Antibody swaps against a bacterial thiamine-binding domain protein

A glutamate on a loop stood out at this site because both antibody chains met it in the starting model. It belonged to the target, a bacterial thiamine-binding protein domain-containing protein, and lay on an acidic surface spanning a helix, the loop and neighbouring strands. All structures here were predicted, and every effect on binding was computed from them rather than measured.

Target sequence: MNCALALQTLPRVESDEEVVRIVDEVIAYIDSTGLEYYVGPFETTVEGDLEQIMEIIKFSQLKAIEAGAPSVSSYIKLVYSPEKHILTTDEKISKYHK

Starting antibody Fv: VH: EVQLVQSGAEVKKPGESLKISCKGSGYTFTYGVIGWVRQMPGKGLEWMGDIIALDSEIYYSEKFKVQVTISADKSISTAYLQWSSLKASDTAMYYCARPKVRIPKTYAYWGQGTLVTVSS VL: DIVMTQTPLSLSVTPGQPASISCRSSQSLLNSFGVIRLHWYLQKPGQSPQLLIYEASNRFEGVPDRFSGSGSGTDFTLKISRVEAEDVGVYYCMQYVQYPVTFGQGTKVEIK

Predicted structure:
Amino acid sequence: MNCALALQTLPRVESDEEVVRIVDEVIAYIDSTGLEYYVGPFETTVEGDLEQIMEIIKFSQLKAIEAGAPSVSSYIKLVYSPEKHILTTDEKISKYHK
Amino acid sequence: EVQLVQSGAEVKKPGESLKISCKGSGYTFTYGVIGWVRQMPGKGLEWMGDIIALDSEIYYSEKFKVQVTISADKSISTAYLQWSSLKASDTAMYYCARPKVRIPKTYAYWGQGTLVTVSS
Amino acid sequence: DIVMTQTPLSLSVTPGQPASISCRSSQSLLNSFGVIRLHWYLQKPGQSPQLLIYEASNRFEGVPDRFSGSGSGTDFTLKISRVEAEDVGVYYCMQYVQYPVTFGQGTKVEIK
């Protein structure tokens, strides 16, 4: 895992009941991915590879709209840590040819 | 309510094939993680593998990786556990299980179990 | 693989008395979010396993408050404050912080 996401989905709807319902549909989508996640009081955190996380960001917006929100705002935090990589000899040498 | 309903008990001979099923029902069950757990007579629980039905990614225990095939049919909310050639040592109870939404990485719901008896 | 070790493997308890079951893991069960993926199950005679405690200390729905879980890192405890006849069965700890998912050997709890 090289990426972590904190996502707060804020559907633009009038009632608290509708906010909860729509957020629950986004969480059900995140659950369906099989990834490690945690539902906190304000945000859901997810751990995955960068590509998986970017898909979750995208499809969480789409799920909120499908669930009935006319629009959605989101707070998104990303942590990206590439896999630990020991540079090969060729990679070290190419750094000096610039 | 979420339920996992497994196929019925099986009595088989060594060398025969078998495919057992785990059907999910309930308005919250469509896709997700389904795990398979073995319990040999009088023994503890052994994890066999998980399938993530959304993308059909499968994680096997090394012990079971070449002995069984895990699969799913999303259109009918069903996961499968399959042997191409049963052995007497496959005699056991087999459970499917899944997490509850919001509580990942746990087995909150369990099927009733499928007893598989393999004898000559 | 994370090895899960339960002690005791068998426990005979007078009704109304407390019981305590230990589970030790060969490595930390804390994920990168600070969540402990250690869970406790009860398998009553002739039944499927049922979730009792998730994430070390949270009681699952419908689980009586006489059950409690505690621990951190690699050492975890399940406690039953007053054992009842319906609590008979085999208790398992399980980690799901990484694949392969692994269970403890089980602790058989009997009355008397």

Numbering ran sequentially along each chain. The glutamate, target E36, met light-chain N31, F33 and R37 and heavy-chain K105. Along the helix, heavy-chain R98 and R102 formed salt bridges with target D31 and D24, respectively. Each round was built on and compared with the current lead, initially the starting design.

1. Light-chain N31->E, in CDR-L1, came out far behind in the prediction. The asparagine had rested against target E36 and hydrogen-bonded to it. The variant could not be placed reliably on the target, so its contacts were unknown. Glutamate lacks the amide's hydrogen-bond donor and would probably repel the nearby acid. The swap was dropped.

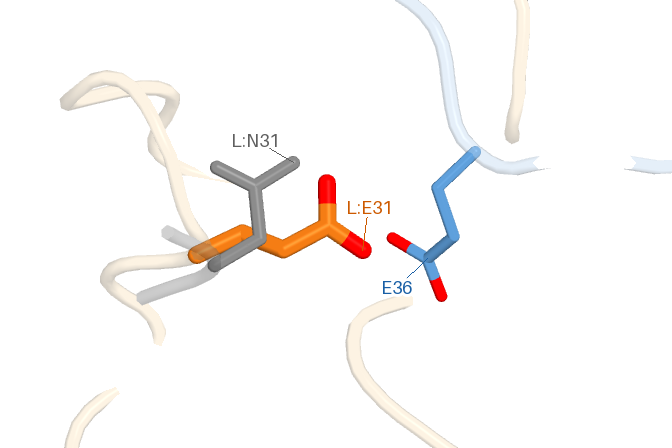
Light-chain N31->E beside target E36, with the old side chain gray, the new one orange and the target residue blue. Each close-up shows one of several predicted models, with close polar atoms joined by dashes; a bond that most other predictions lack is treated as absent in the text.

2. Heavy-chain K105->Y, in CDR-H3, was predicted to be harmless but brought no gain and was not kept. Like lysine, tyrosine hydrogen-bonded to the backbone of target G34 and touched target E36. It also reached target L35, while light-chain R37 lost its hydrogen bond to the target Y37 backbone. A positive charge seemed dispensable here when another donor took over.

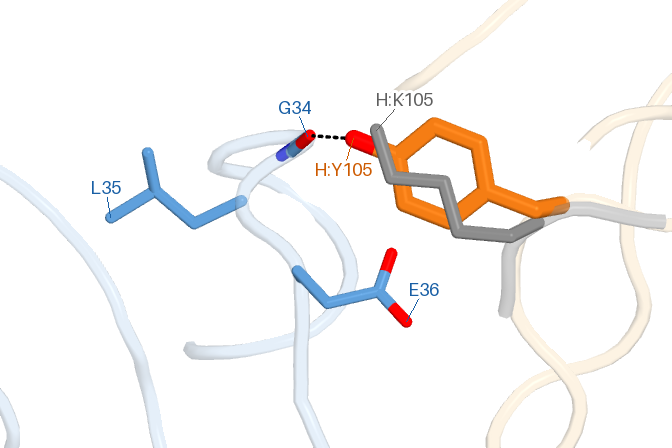
Heavy-chain K105->Y with target G34, L35 and E36.

3. Predicted binding was weaker with heavy-chain L54->F/R102->L and light-chain Y96->H, and the set was discarded. Heavy-chain L54, in CDR-H2, had touched target S32 and T33, whereas light-chain Y96, in CDR-L3, had no consistent partner. Heavy-chain R102, in CDR-H3, had paired with target D24, a salt bridge leucine cannot make. That loss was a plausible cause, but the swaps came together and the model gave no dependable binding geometry.

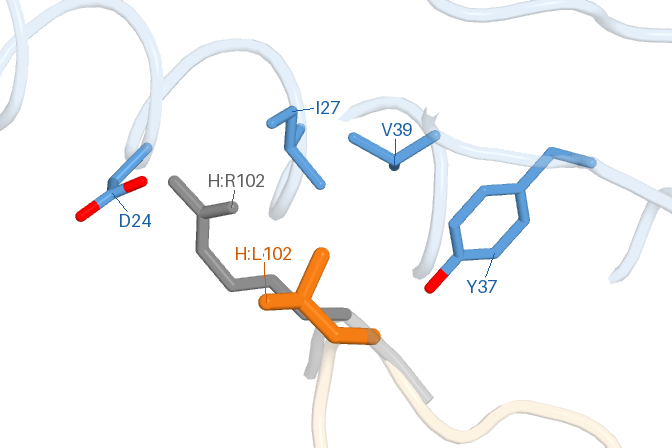
Heavy-chain R102->L with target D24, I27, Y37 and V39.

4. Heavy-chain G32->S, in CDR-H1, was predicted to diminish binding and was set aside. Glycine had only grazed target S32, and serine found no lasting contact. Elsewhere, heavy-chain L54 lost touch with target T33, and heavy-chain R98 lost its salt bridge to target D31. Even a small side chain here may have disturbed the neighbouring loops.

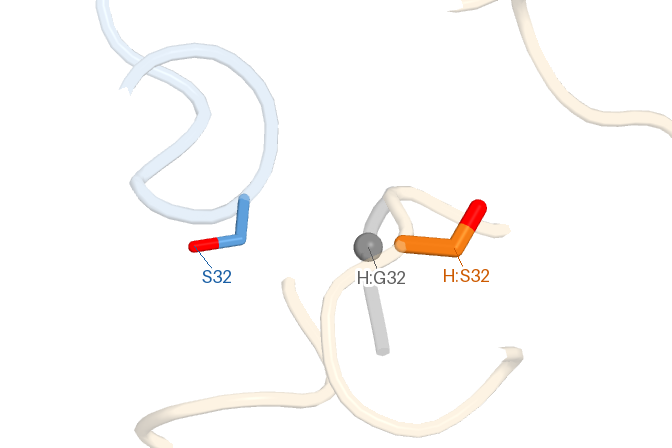
Heavy-chain G32->S near target S32.

5. With heavy-chain R102->F, predicted affinity decreased, so arginine stayed. Phenylalanine preserved the backbone hydrogen bond to target Y37 and lay against target D24 and I27, but the salt bridge and the contact with target V39 disappeared. The ring apparently replaced some of arginine's nonpolar surface without making up for its charged tip.

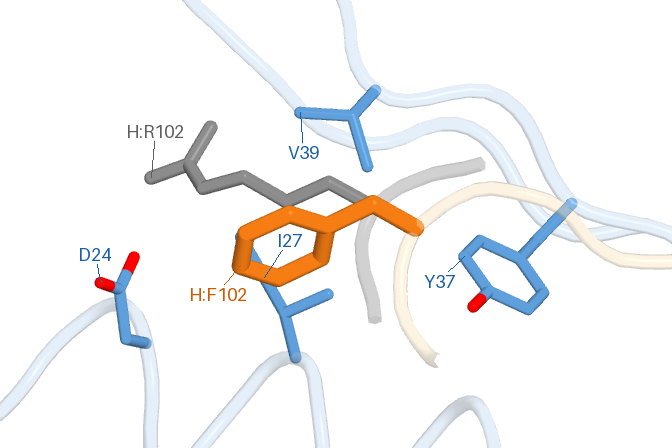
Heavy-chain R102->F with target D24, I27, Y37 and V39.

6. Heavy-chain Y31->D, in CDR-H1, came out ahead in the prediction, and this design became the current lead. Both tyrosine and aspartate merely brushed target S32. A bulky aromatic group at the rim had given way to a small acid, but the contacts did not explain the gain.

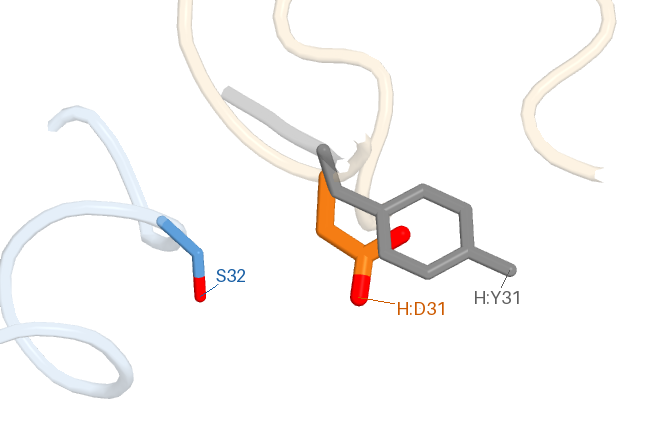
Heavy-chain Y31->D near target S32.

7. Heavy-chain D31->Y/L54->Y/V101->L was predicted to be very harmful and was rejected. On the heavy chain, the restored Y31 touched target S32 and hydrogen-bonded to target K63, Y54 kept target S32 but lost T33, and L101 in CDR-H3 met the same helix residues as valine. The antibody shifted on the target, and heavy-chain R98 lost its salt bridge to target D31. Added bulk may have forced the shift, although the set also undid the previous gain, and no single swap could be blamed.

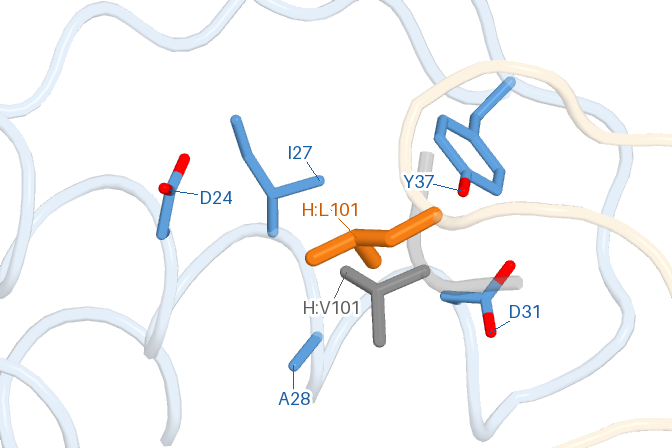
Heavy-chain V101->L with target D24, I27, A28, D31 and Y37.

8. Heavy-chain V101->Y with light-chain S32->R/R37->K left predicted binding about the same, and the current lead stood. The tyrosine added hydrogen bonds to the target D24 side chain and the backbone of target D24 and A28. In CDR-L1, light-chain R32 replaced a hydrogen bond to target E47 with a salt bridge, while light-chain K37 still paired with target E36 but released the target Y37 backbone. Heavy-chain R98 also lost its salt bridge, and light-chain N31 its packing against target E36. Gains and losses may have cancelled.

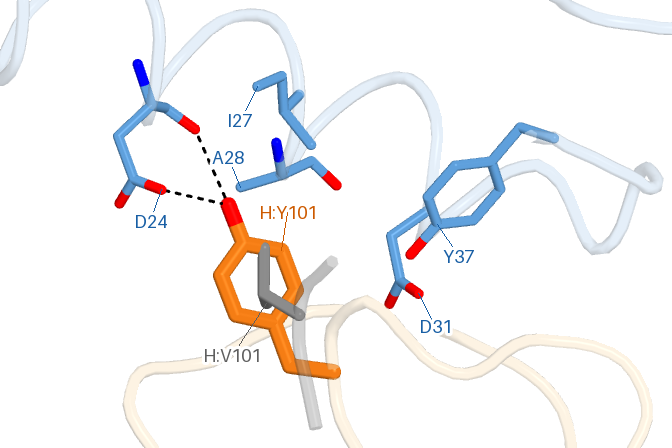
Heavy-chain V101->Y with target D24, I27, A28, D31 and Y37.

9. Predicted affinity decreased sharply with heavy-chain G32->E, and glycine was retained. Its glancing contact with target S32 gave way to no stable contact, which hardly explained so large an effect. Since serine had also fallen behind, the position probably needed glycine's small size or backbone freedom, and a negative charge may have added to the cost.

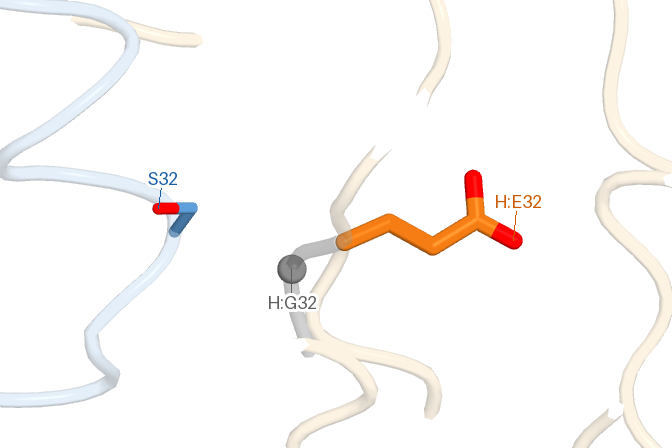
Heavy-chain G32->E near target S32.

10. Heavy-chain P99->Y, in CDR-H3, came out behind in the prediction and was not adopted. Proline had scarcely reached target D31, whereas tyrosine pressed against it, so closer contact was no guarantee of improvement. Proline restricts the backbone and may have helped hold this loop in shape.

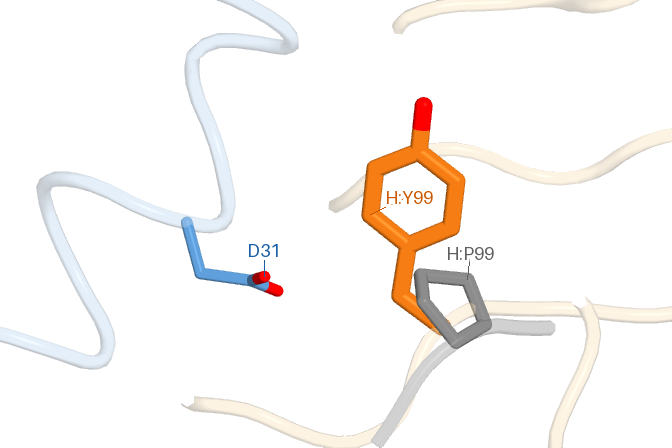
Heavy-chain P99->Y near target D31.

11. Heavy-chain L54->H with light-chain S32->K/F33->L was predicted to be neutral, leaving the current lead in place. Histidine kept target S32 but lost T33, and lysine formed a salt bridge with target E47. Leucine, in CDR-L1, still covered target E36, Y37, T45 and E47 but no longer V46. The new charge pair might have offset the reduced packing, though the effects could not be separated.

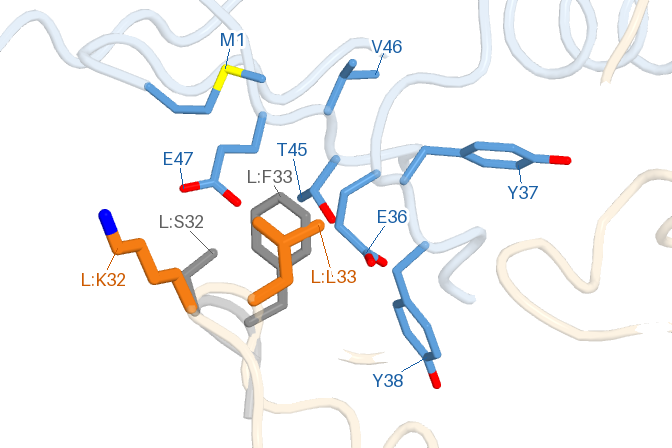
Light-chain S32->K/F33->L with target M1, E36, Y37, Y38, T45, V46 and E47.

12. Heavy-chain R102->L on its own made predicted binding much weaker and was discarded. Leucine retained the backbone hydrogen bond to target Y37 and the contact with target V39, but lost target I27 and the salt bridge to target D24. Together with the phenylalanine result, this suggested that the site favored arginine's combination of reach and charge.

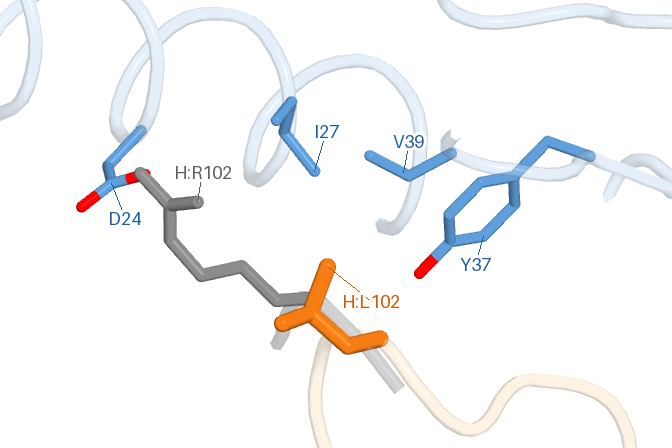
Heavy-chain R102->L with target D24, I27, Y37 and V39.

13. Heavy-chain I52->V/A53->L/E57->K, all in CDR-H2, was predicted to boost binding and was carried into the current lead. Isoleucine had rested on target G34, whereas valine only skimmed target S32, T33 and G34. The other two positions had no regular target partner before or after. Heavy-chain L54 lost target T33, but heavy-chain T30 now touched target A28 and hydrogen-bonded to target D31. The benefit may have been indirect, through resettled loops or a more positive charge near an acidic surface, and could not be assigned to one swap.

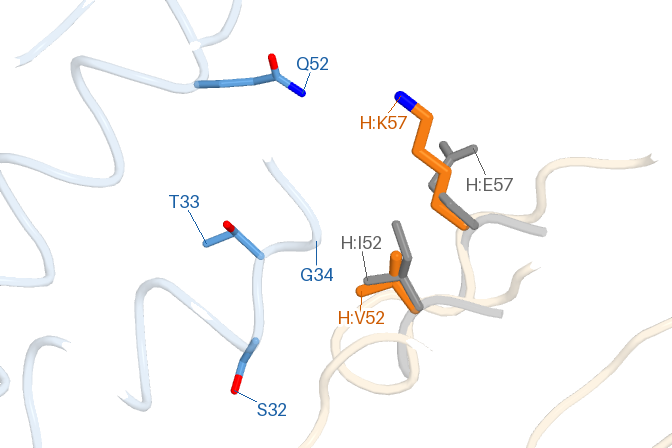
Heavy-chain I52->V/E57->K with target S32, T33, G34 and Q52.

14. Heavy-chain L54->Y was predicted to be harmful, so leucine remained. Either side chain lay against target S32, but with tyrosine, a backbone hydrogen bond from heavy-chain D31 to that serine was lost. The larger ring gained no new partner and perhaps nudged CDR-H1 aside.

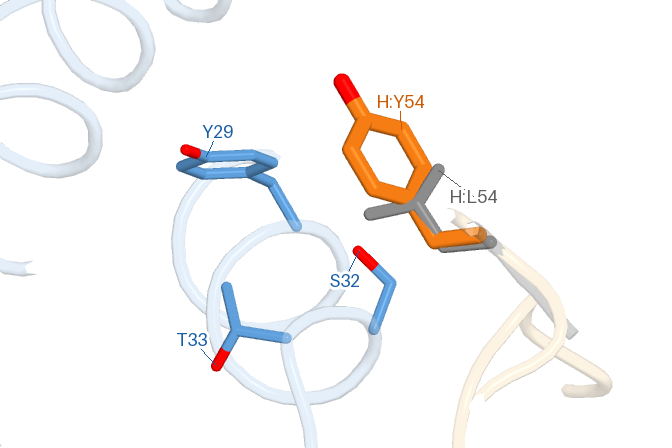
Heavy-chain L54->Y with target Y29, S32 and T33.

15. Predicted affinity decreased when heavy-chain V101->L was tried alone, and the swap was dropped. In the current lead, valine lay against only target D31, while leucine also reached target I27 and A28. Heavy-chain L54 regained target T33, but heavy-chain T30 lost its hold on target A28 and D31, and heavy-chain D31 its backbone hydrogen bond to target S32. The extra packing seemed to come at the expense of CDR-H1.

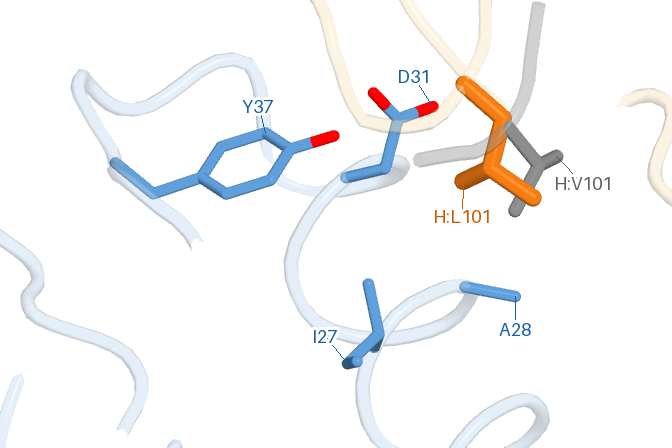
Heavy-chain V101->L with target I27, A28, D31 and Y37.

16. Light-chain R37->Q came out behind in the prediction and was not kept. Arginine had formed a salt bridge with target E36 and a hydrogen bond to the target Y37 backbone, whereas glutamine hardly reached the acid. Heavy-chain T30 and D31 also lost their hydrogen bonds to the target, despite added packing by heavy-chain L54 and V101. A shorter, neutral side chain was probably a poor match for this glutamate.

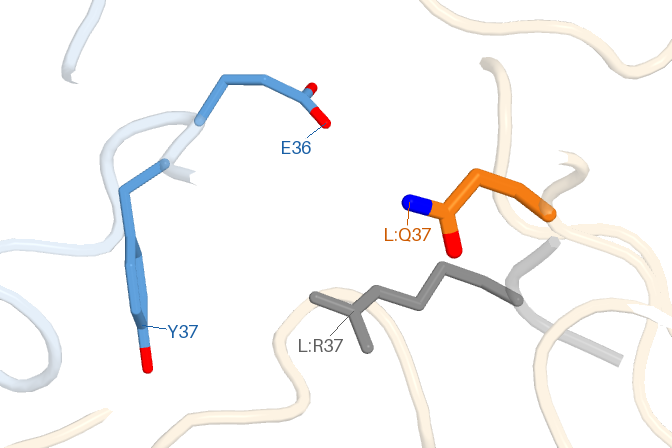
Light-chain R37->Q with target E36 and Y37.

The best design overall came from round 13 and carried heavy-chain Y31->D/I52->V/A53->L/E57->K with an unchanged light chain. It came out far ahead of the start in the prediction, and its interface was modelled with confidence.

Final design: VH: EVQLVQSGAEVKKPGESLKISCKGSGYTFTDGVIGWVRQMPGKGLEWMGDIVLLDSKIYYSEKFKVQVTISADKSISTAYLQWSSLKASDTAMYYCARPKVRIPKTYAYWGQGTLVTVSS VL: DIVMTQTPLSLSVTPGQPASISCRSSQSLLNSFGVIRLHWYLQKPGQSPQLLIYEASNRFEGVPDRFSGSGSGTDFTLKISRVEAEDVGVYYCMQYVQYPVTFGQGTKVEIK

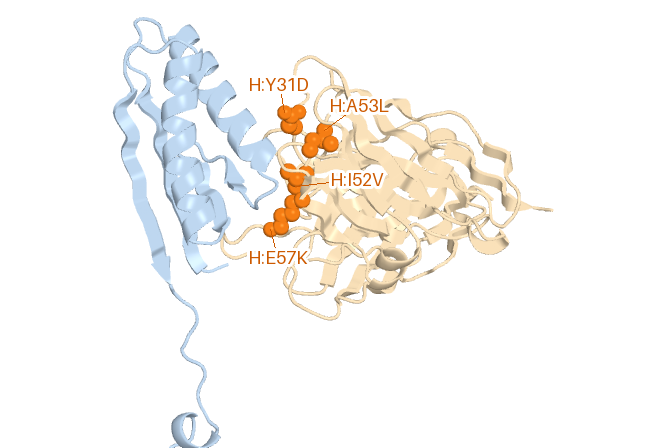
The whole final complex, with the target pale blue, the binder pale orange and side chains that differ from the start as orange spheres.

The predictions favored a binder that met this target's acids with positive charges and hydrogen-bond donors. Heavy-chain R102 paired with target D24, heavy-chain R98 with target D31, light-chain R37 and N31 with target E36, and light-chain S32 with target E47. Nonpolar light-chain F33 and V35 and heavy-chain P104 covered the strands, while either lysine or tyrosine at heavy-chain 105 served the target G34 backbone.

Around that core, they favored heavy-chain D31, G32 and P99, along with heavy-chain V52, L53 and K57 as a set, which accompanied the engagement of heavy-chain T30 with the helix. They disfavored an acid at light-chain 31, glutamine at light-chain 37, hydrophobic replacements at heavy-chain 102 and added side chains at heavy-chain 32. Tyrosine at heavy-chain 54 or 99 and leucine at heavy-chain 101 also weakened predicted binding, even where the larger side chain touched more of the target.